# Stepwise changes to a nanobody against a Microbacterium MarR-type protein

The target is an HTH marR-type domain-containing protein from Microbacterium.

Target sequence: MSTSSVPPPGDQVYAGLQRTDLRRSMSRFVDWATDIRLRRQIMKDCSFPSDNLIEFLVVNHLAFNGPMRPVDLANALSQSKTNISKVLKRVEEIGLIDRRSTDDDGRGVLVVLTAHGAQVGARIVARVGHDIDSVFELWDEEDVETLQRLMARLVSDLDAASIVRGRIAR

Starting nanobody, numbered sequentially along its chain: QVKLEESGGGLVQAGGSLRLSCAASGRTSGIFLMGWFRQTPGKERELVAAIYPEVNITHYADSVKGRFTISRDNAKSTVYLQMNSLKPEDTAVYYCAALLRGEIQVYWGPGTQVTVSS

Predicted structure:
């Protein structure tokens, strides 16, 4: 005989348990988004011109986010300054990136995709986008639109929290 | 959402010139790369020229360097491709494309036909 028919009176019935399910779902999403096997499969399917994962991730970041400074790429990829410099040299040697000075910085260097790099980058973006779209293929349009709105709100709130902590910690 | 619309294609004699335009409308503030791809039947779209609007950096495919020039008018979110010294092998459907920060989607225009007769 179950005792689950009568929740405790007067108090919220375990709001934290409801958020535990959300936390579990978010954890599973992060695991999927960061799965190295998925990234290596995309790399193969896009005919990326090397078998080095970090070289692929450089091009991937530039294709998703636009021009980046070498230090910002190092941070985004959790690479040392020395290692990112070696990686960028190889990606440049195979003709996928270029380095350009900016007048705004006076001494700044931006890493950008070359024409060949942009073609490779567009293949990566299209393949990742297709995988995401296929997940929602059988979803009702209203549900996709609702998820999009709620995810955008979540990301905005997370960014605001990071900006506040960054300002204070600085 | 971003919408891209090309214009300026057509039929031209070898050695001639055309100017393609691509107008971007909608939420254009996130565009970091715009460019032109071309496609012949049965082949993958090939990048022809690209521009990074915020930093005014341009890149070209080797096959068009010195003949094609990409430029922009940021006030109108419009990108141009000036195509000079056209050759029959430049015959293709030309597509405008854009990449936006964080959207993980290539935005495409509907394409405009360029035909270069000998």
């Amino acid at each position: 005989m179950s005792t689950s028919s009568v929740p405790p009176p007067g108090d919220q019935v375990y709001a934290g348990l409801q958020r535990t399910d959300l936390r579990r779902s978010m954890s599973r999403f992060v695991d999927w988004a960061t799965d190295i096997r998925l990234r290596r499969q995309i790399m193969k399917d896009c005919s990326f011109p090397s078998d080095n994962l970090i070289e692929f991730l450089v091009v991937n970041h530039l294709a998703f986010n636009g021009p980046m400074r070498p230090v910002d790429l190092a941070n985004a990829l959790s690479q040392s300054k020395t290692n990112i410099s070696k990686v960028l040299k190889r990606v440049e040697e195979i003709g996928l990136i270029d380095r350009r000075s900016t007048d705004d910085d006076g001494r700044g260097v931006l890493v950008v995709l070359t024409a060949h790099g942009a073609q490779v980058g567009a293949r990566i973006v299209a393949r990742v986008g297709h995988d995401i779209d296929s997940v929602f293929e059988l979803w009702d349009e209203e549900d996709v639109e609702t998820l999009q709105r709620l995810m955008a709100r979540l990301v905005s709130d997370l960014d605001a929290a990071s900006i506040v902590r960054g300002r204070i910690a600085r | 959402q971003v919408k891209l619309e090309e214009s300026g294609g057509g039929l031209v004699q070898a050695g001639g010139s055309l100017r393609l335009s691509c107008a971007a409308s909608g939420r254009t503030s996130g565009i970091f790369l715009m460019g032109w791809f071309r496609q012949t039947p049965g082949k993958e779209r090939e990048l022809v020229a690209a521009i990074y609007p915020e930093v005014n950096i341009t890149h070209y495919a080797d096959s068009v360097k010195g003949r094609f020039t990409i430029s922009r008018d940021n006030a109108k979110s419009t990108v141009y491709l000036q195509m000079n010294s056209l050759k029959p092998e430049d015959t293709a459907v030309y597509y405008c494309a854009a990449l936006l920060r964080g959207e993980i989607q290539v935005y495409w225009g509907p394409g405009t036909q360029v035909t270069v007769s000998s």

All structures here are predictions, and every binding outcome is inferred from them rather than measured.

## Step 1. F32W

With F32W in CDR1, the nanobody is predicted to bind much worse. Its original phenylalanine lies against the target's A63, F64, N65 and G66, where a helix ends in a loop. With tryptophan, no reliable binding arrangement emerges. The larger double ring may not fit so close to the target's backbone, and F32 stays.

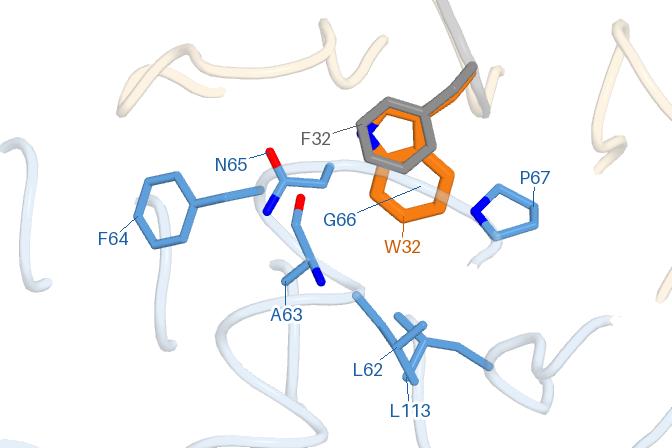
F32W beside target residues L62 to P67 and L113, with the old side chain gray, the new one orange and the target's residues blue. These views use one predicted model apiece and draw its polar contacts as dashes; the text follows the consensus of the predictions, so the two can differ.

## Step 2. H59W

The CDR2 replacement H59W also gives far worse predicted binding. The binder's histidine hydrogen-bonds to target R100 and to the backbone of L113, and rests against T114 and A115. The tryptophan variant has no dependable placement on the target. A broad, rigid ring with a single hydrogen-bond donor probably cannot reproduce this polar arrangement, so H59 is kept.

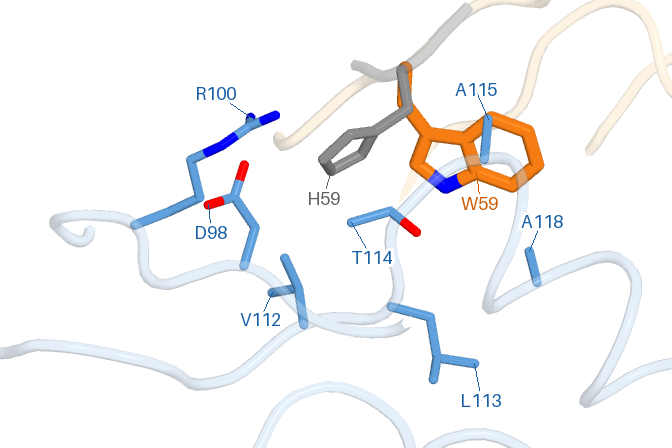
H59W with target residues D98, R100, V112 to A115 and A118.

## Step 3. I57V

I57V shortens a CDR2 side chain by one carbon, and the design is predicted to bind much worse. Isoleucine sits against R100 and V112 on the target's strands, whereas the valine variant cannot be placed with confidence. The extra reach may be needed to cover this patch, though the contacts hardly explain so large an effect. I57 remains.

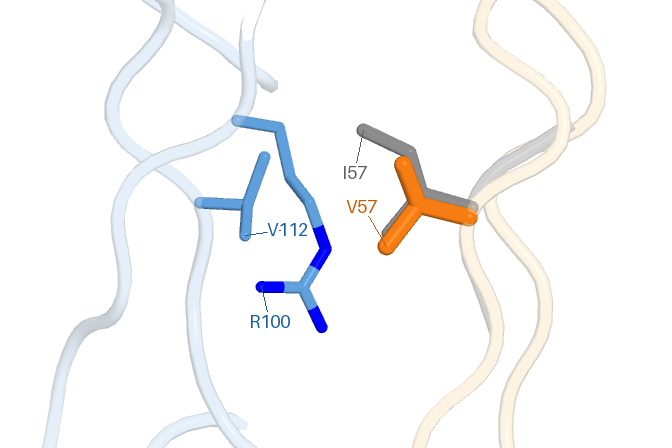
I57V next to target R100 and V112.

## Step 4. G102P

Predicted binding becomes far worse with G102P in CDR3. The binder's glycine forms a backbone-to-backbone hydrogen bond with target F64, and the proline variant yields no trustworthy complex. Proline lacks a backbone NH and cannot adopt many of glycine's conformations, so it may disrupt either the bond or the loop shape behind it. The glycine stays.

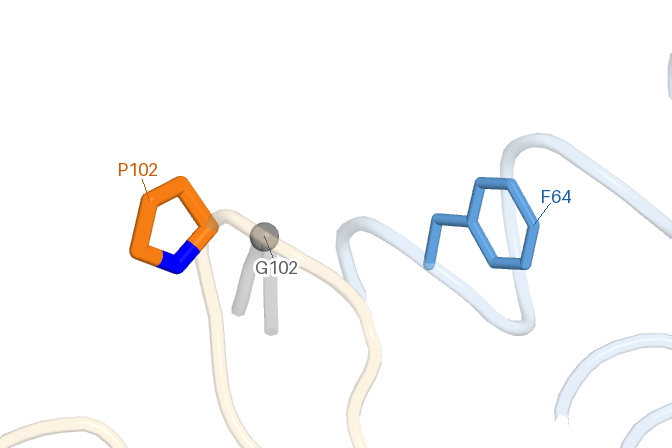
G102P near target F64, with the variant laid onto the earlier design's pose.

## Step 5. L99V

After L99V, also in CDR3, the nanobody is predicted to bind far worse. Its leucine makes a nonpolar contact with V125 on a target helix; with valine, the binder's position becomes uncertain. Valine is hydrophobic too, but it is shorter and branches nearer the backbone, so it may fall short of that partner. L99 is retained.

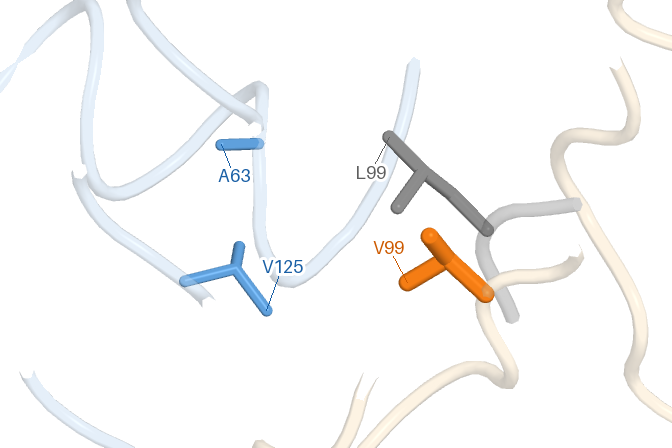
L99V with target A63 and V125.

## Step 6. F32R, L33Y, Q105H and V106D

Together, F32R and L33Y in CDR1 and Q105H and V106D in CDR3 make predicted binding much worse. Beforehand, the binder's F32 covers target A63 to G66 and its V106 meets target A122 and V125, while L33 and Q105 only graze target A118 and V125, respectively. Afterwards there is no convincing complex. Putting charges at two nonpolar contacts is a plausible cause, but no single replacement can be blamed. All four are dropped.

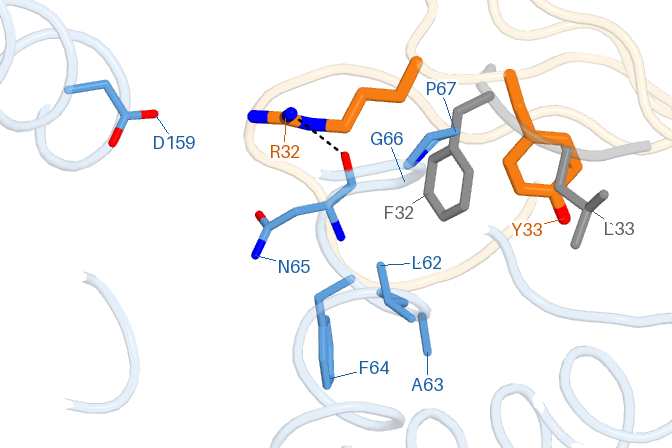
F32R and L33Y with target L62 to P67 and D159.

## Step 7. Y52I

The CDR2 replacement Y52I leaves the design predicted to bind much worse. The binder's tyrosine lies against target P67 and V112 and hydrogen-bonds to the backbone of L113. Isoleucine offers neither a flat ring nor a hydroxyl, and the variant finds no reliable placement. Either loss could matter, and Y52 stays.

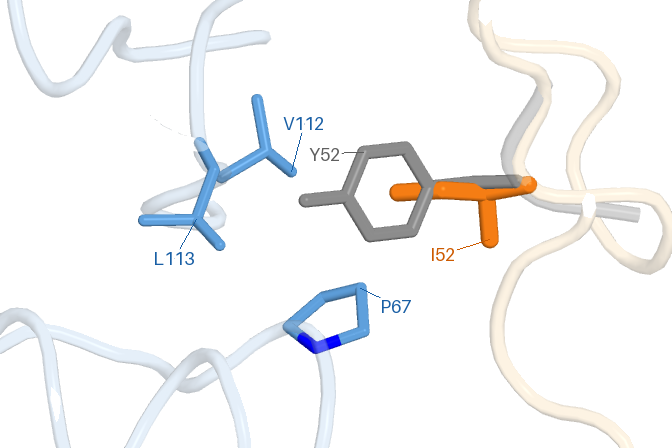
Y52I near target P67, V112 and L113, with the variant laid onto the earlier design's pose.

## Step 8. Y52F

Y52F removes only the hydroxyl, yet this variant too is predicted to bind far worse. Phenylalanine could in principle still cover target P67 and V112, but its side chain cannot hydrogen-bond to L113, and no dependable complex emerges. This suggests that the polar tip matters in this design as well as the ring. The tyrosine is kept.

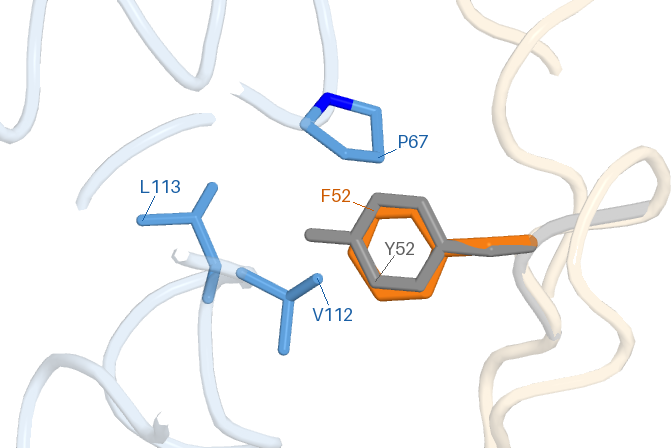
Y52F with target P67, V112 and L113, the variant overlaid on the earlier design's pose.

## Step 9. Q105K

With Q105K in CDR3, the nanobody is predicted to bind better. Glutamine and lysine both just brush target V125, and the added positive charge forms no salt bridge with the target. The contacts therefore do not explain the gain. This variant becomes the best design so far, and K105 is carried forward.

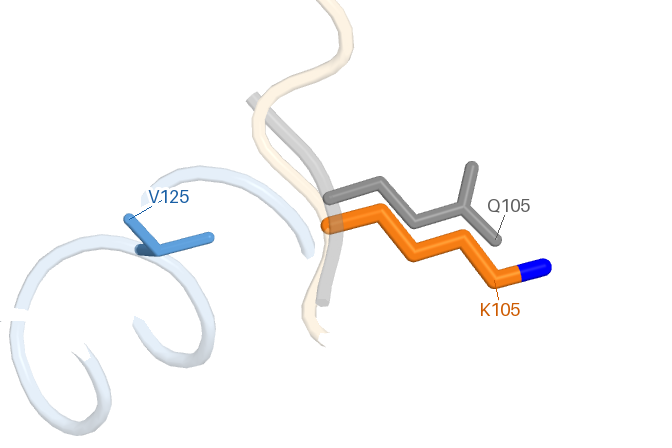
Q105K beside target V125.

## Step 10. Y52W

Y52W, made on the design carrying K105, gives much worse predicted binding. The tyrosine's contacts with target P67, V112 and the L113 backbone give way to an uncertain placement. Tryptophan is aromatic and can donate a hydrogen bond, but it is wider and its donor points elsewhere. Taken with isoleucine and phenylalanine, this suggests that the site suits tyrosine's particular shape and polarity. Y52 remains.

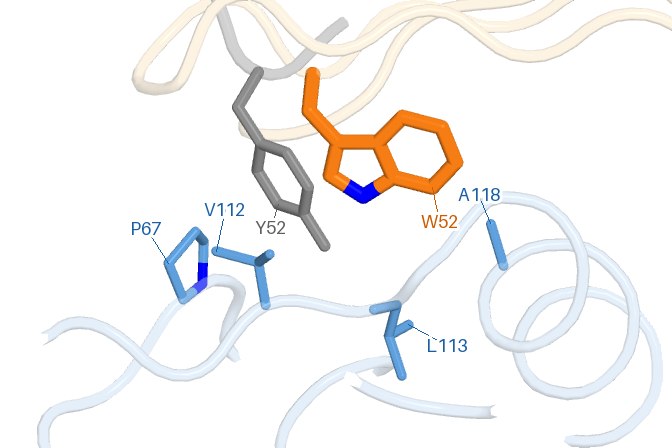
Y52W with target P67, V112, L113 and A118.

## Step 11. F32W

When F32W is repeated with K105 present, the design is again predicted to bind far worse. Here the binder's phenylalanine spans target A63 through P67, while tryptophan once more gives no reliable complex. The same result in two backgrounds supports the idea that room is limited at this helix end. The replacement is discarded.

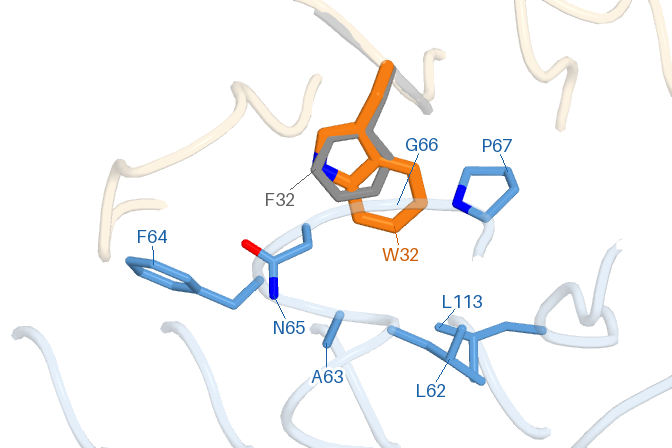
F32W against target L62 to P67 and L113.

## Step 12. I104P

The CDR3 replacement I104P is predicted to bind better than the best design so far. In that design, isoleucine contacts target F64 and V128. Proline keeps both and also meets G129 and I132, and elsewhere the backbone of binder T58 gains a hydrogen bond to target R100. Fuller coverage of this nonpolar patch may account for the gain, perhaps helped by a stiffer loop. P104 joins K105 in the best design so far.

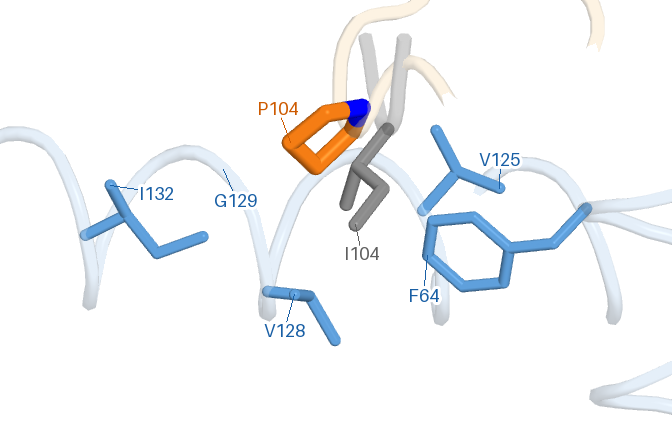
I104P among target F64, V125, V128, G129 and I132.

## Step 13. F32V, T58P, P104F and K105V

Combining F32V in CDR1, T58P in CDR2, and P104F and K105V in CDR3 makes predicted binding much worse. The binder's V32 touches target N65 and G66, giving up the phenylalanine's contacts with A63 and F64. Its P58 only skims target R100, without the backbone hydrogen bond of T58. F104 keeps target F64, V128 and I132 but loses G129, and V105 grazes target V125 just as lysine does.

The set also removes the lysine that helps in step 9. These effects cannot be separated, and none of the replacements is carried forward.

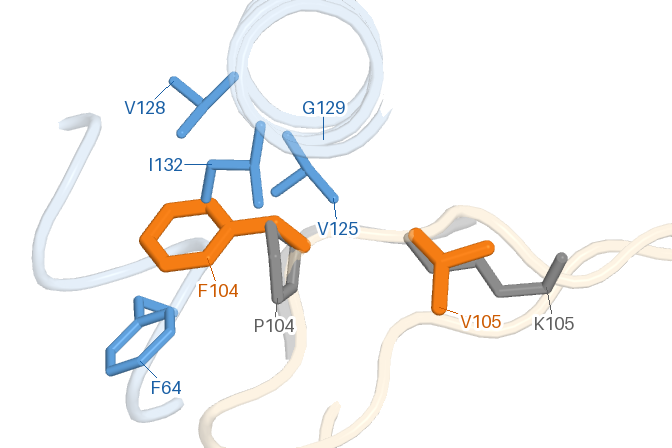
P104F and K105V with target F64, V125, V128, G129 and I132.

## Step 14. L33N

L33N in CDR1 leads to far worse predicted binding. The binder's leucine makes only slight contact with target A118, yet the asparagine variant cannot be placed reliably. That contact does not explain the outcome; leucine may instead help support the binder's own loops. L33 stays.

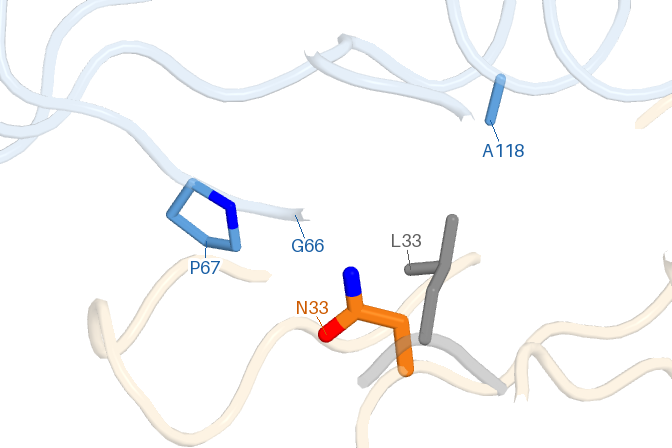
L33N near target G66, P67 and A118, with the variant laid onto the earlier design's pose.

## Step 15. L99E

With L99E in CDR3, the design is predicted to bind much worse. The leucine rests against target V125, and glutamate leaves no trustworthy arrangement. Burying a carboxylate beside a nonpolar side chain is generally costly. Together with L99V, this suggests that the position needs both reach and hydrophobic character, so the leucine is kept.

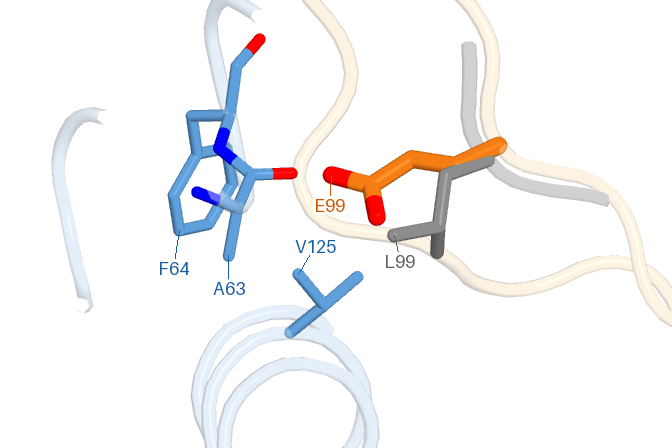
L99E with target A63, F64 and V125, the variant overlaid on the earlier design's pose.

## Step 16. V106Y

Predicted binding is far worse after V106Y in CDR3. Valine sits against target A122 and V125, whereas tyrosine lies against Q119 and hydrogen-bonds to the backbone of A115, with the whole nanobody shifted. Binder F32 gains target L113 but loses F64, and binder L99 gains target A118. Framework residue L47 loses its contact with target A118 and its backbone hydrogen bond to Q119.

The ring seems too large for the valine's place, and the new contacts apparently do not make up for those lost. V106 remains.

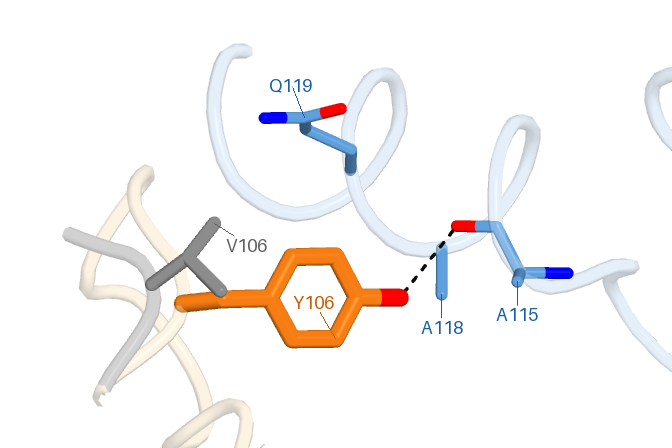
V106Y with target A115, A118 and Q119, the old binder laid onto the new pose.

## Step 17. T58A

After T58A in CDR2, the nanobody is predicted to bind about as well as before. The backbone hydrogen bond from binder T58 to target R100 fades to a slight contact, while the backbone of framework residue R45 gains one to target Q119. These changes may offset each other, or neither may matter much. With no clear gain, T58 stays.

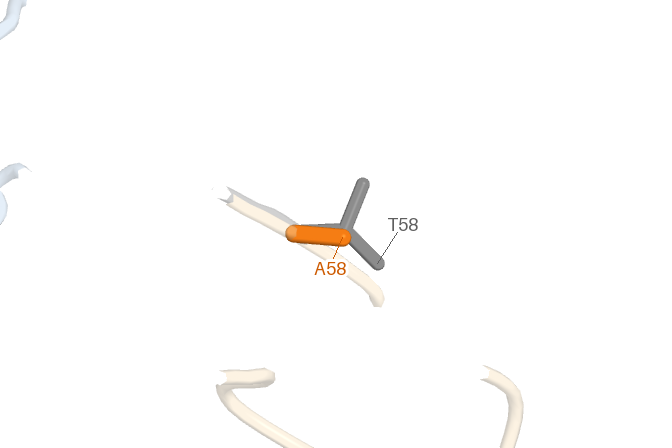
T58A, with no target residue close enough to be drawn.

## Step 18. S29F, F32I, H59R and P104W

With S29F and F32I in CDR1, H59R in CDR2 and P104W in CDR3, the design is predicted to bind better. Binder position 29 has no steady target contact before or after. Its I32 touches target N65 and G66 instead of A63, F64 and G66. Valine makes the same exchange in step 13, so that change alone does not distinguish the two outcomes.

The binder's R59 keeps the histidine's contacts with target V112, T114 and A115, turns the contact with D98 into a salt bridge, and hydrogen-bonds to the L113 backbone. It also brings a positive charge close to target R100, where histidine has a hydrogen bond. Binder W104 keeps target F64, V128 and I132, loses G129, and adds N60 and V125. Elsewhere, binder Y52 and T58 lose their hydrogen bonds to target L113 and R100, respectively, so the tyrosine's bond is not needed in every background.

The salt bridge and the tryptophan's broad coverage are plausible contributors, but neither is tested alone. All four replacements are kept.

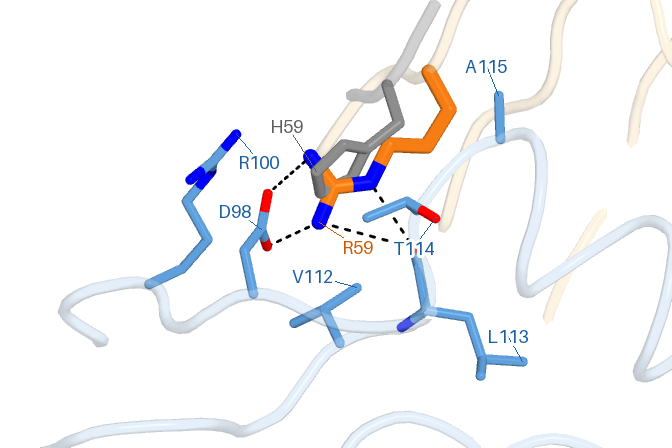
H59R with target D98, R100 and V112 to A115.

## The best design overall

The design from step 18 is the best overall. It differs from the start by S29F, F32I, H59R, I104W and Q105K, has a confidently modelled interface, and is predicted to bind far better than the starting nanobody.

Final sequence: QVKLEESGGGLVQAGGSLRLSCAASGRTFGIILMGWFRQTPGKERELVAAIYPEVNITRYADSVKGRFTISRDNAKSTVYLQMNSLKPEDTAVYYCAALLRGEWKVYWGPGTQVTVSS

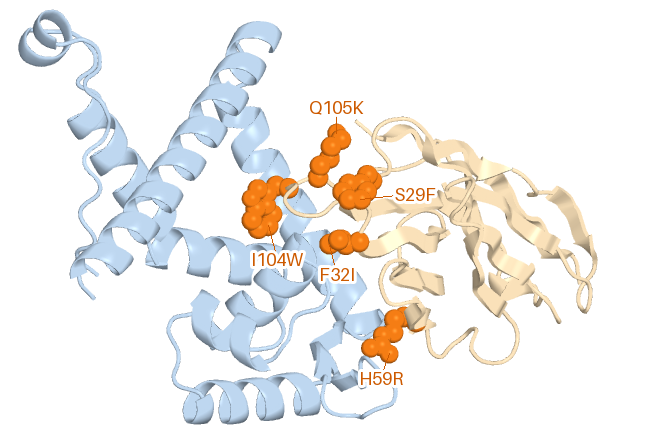
The whole final complex, with the target pale blue, the binder pale orange and the side chains that differ from the start as orange spheres.

## What this target wants from a binder

On the target's helices, the predictions favor nonpolar side chains of the right size. Binder L99 and the compact V106 cover target V125, with V106 also meeting A122 and A126, and framework residues F37 and L47 lie against the stretch from target A115 to Q119. Binder position 104 faces target F64, V128 and I132, where proline helps on its own and tryptophan belongs to the best combination. At the target's helix end around F64 to G66, the favored binder has phenylalanine or isoleucine at 32, with R101 and G102 hydrogen-bonding to the target backbone.

On the target's strands, the predictions favor a mix of packing and polar contacts: binder Y52 against target P67 and V112, binder I57 against target R100 and V112, and histidine or arginine at binder 59 near target D98 and L113. They also favor binder L33 and K105, for reasons the contacts leave open.

In the binder, the predictions argue against tryptophan at 32, 52 or 59, tyrosine at 106, shortening I57 or L99, removing the Y52 hydroxyl, proline at 102, and polar replacements such as N33 or E99.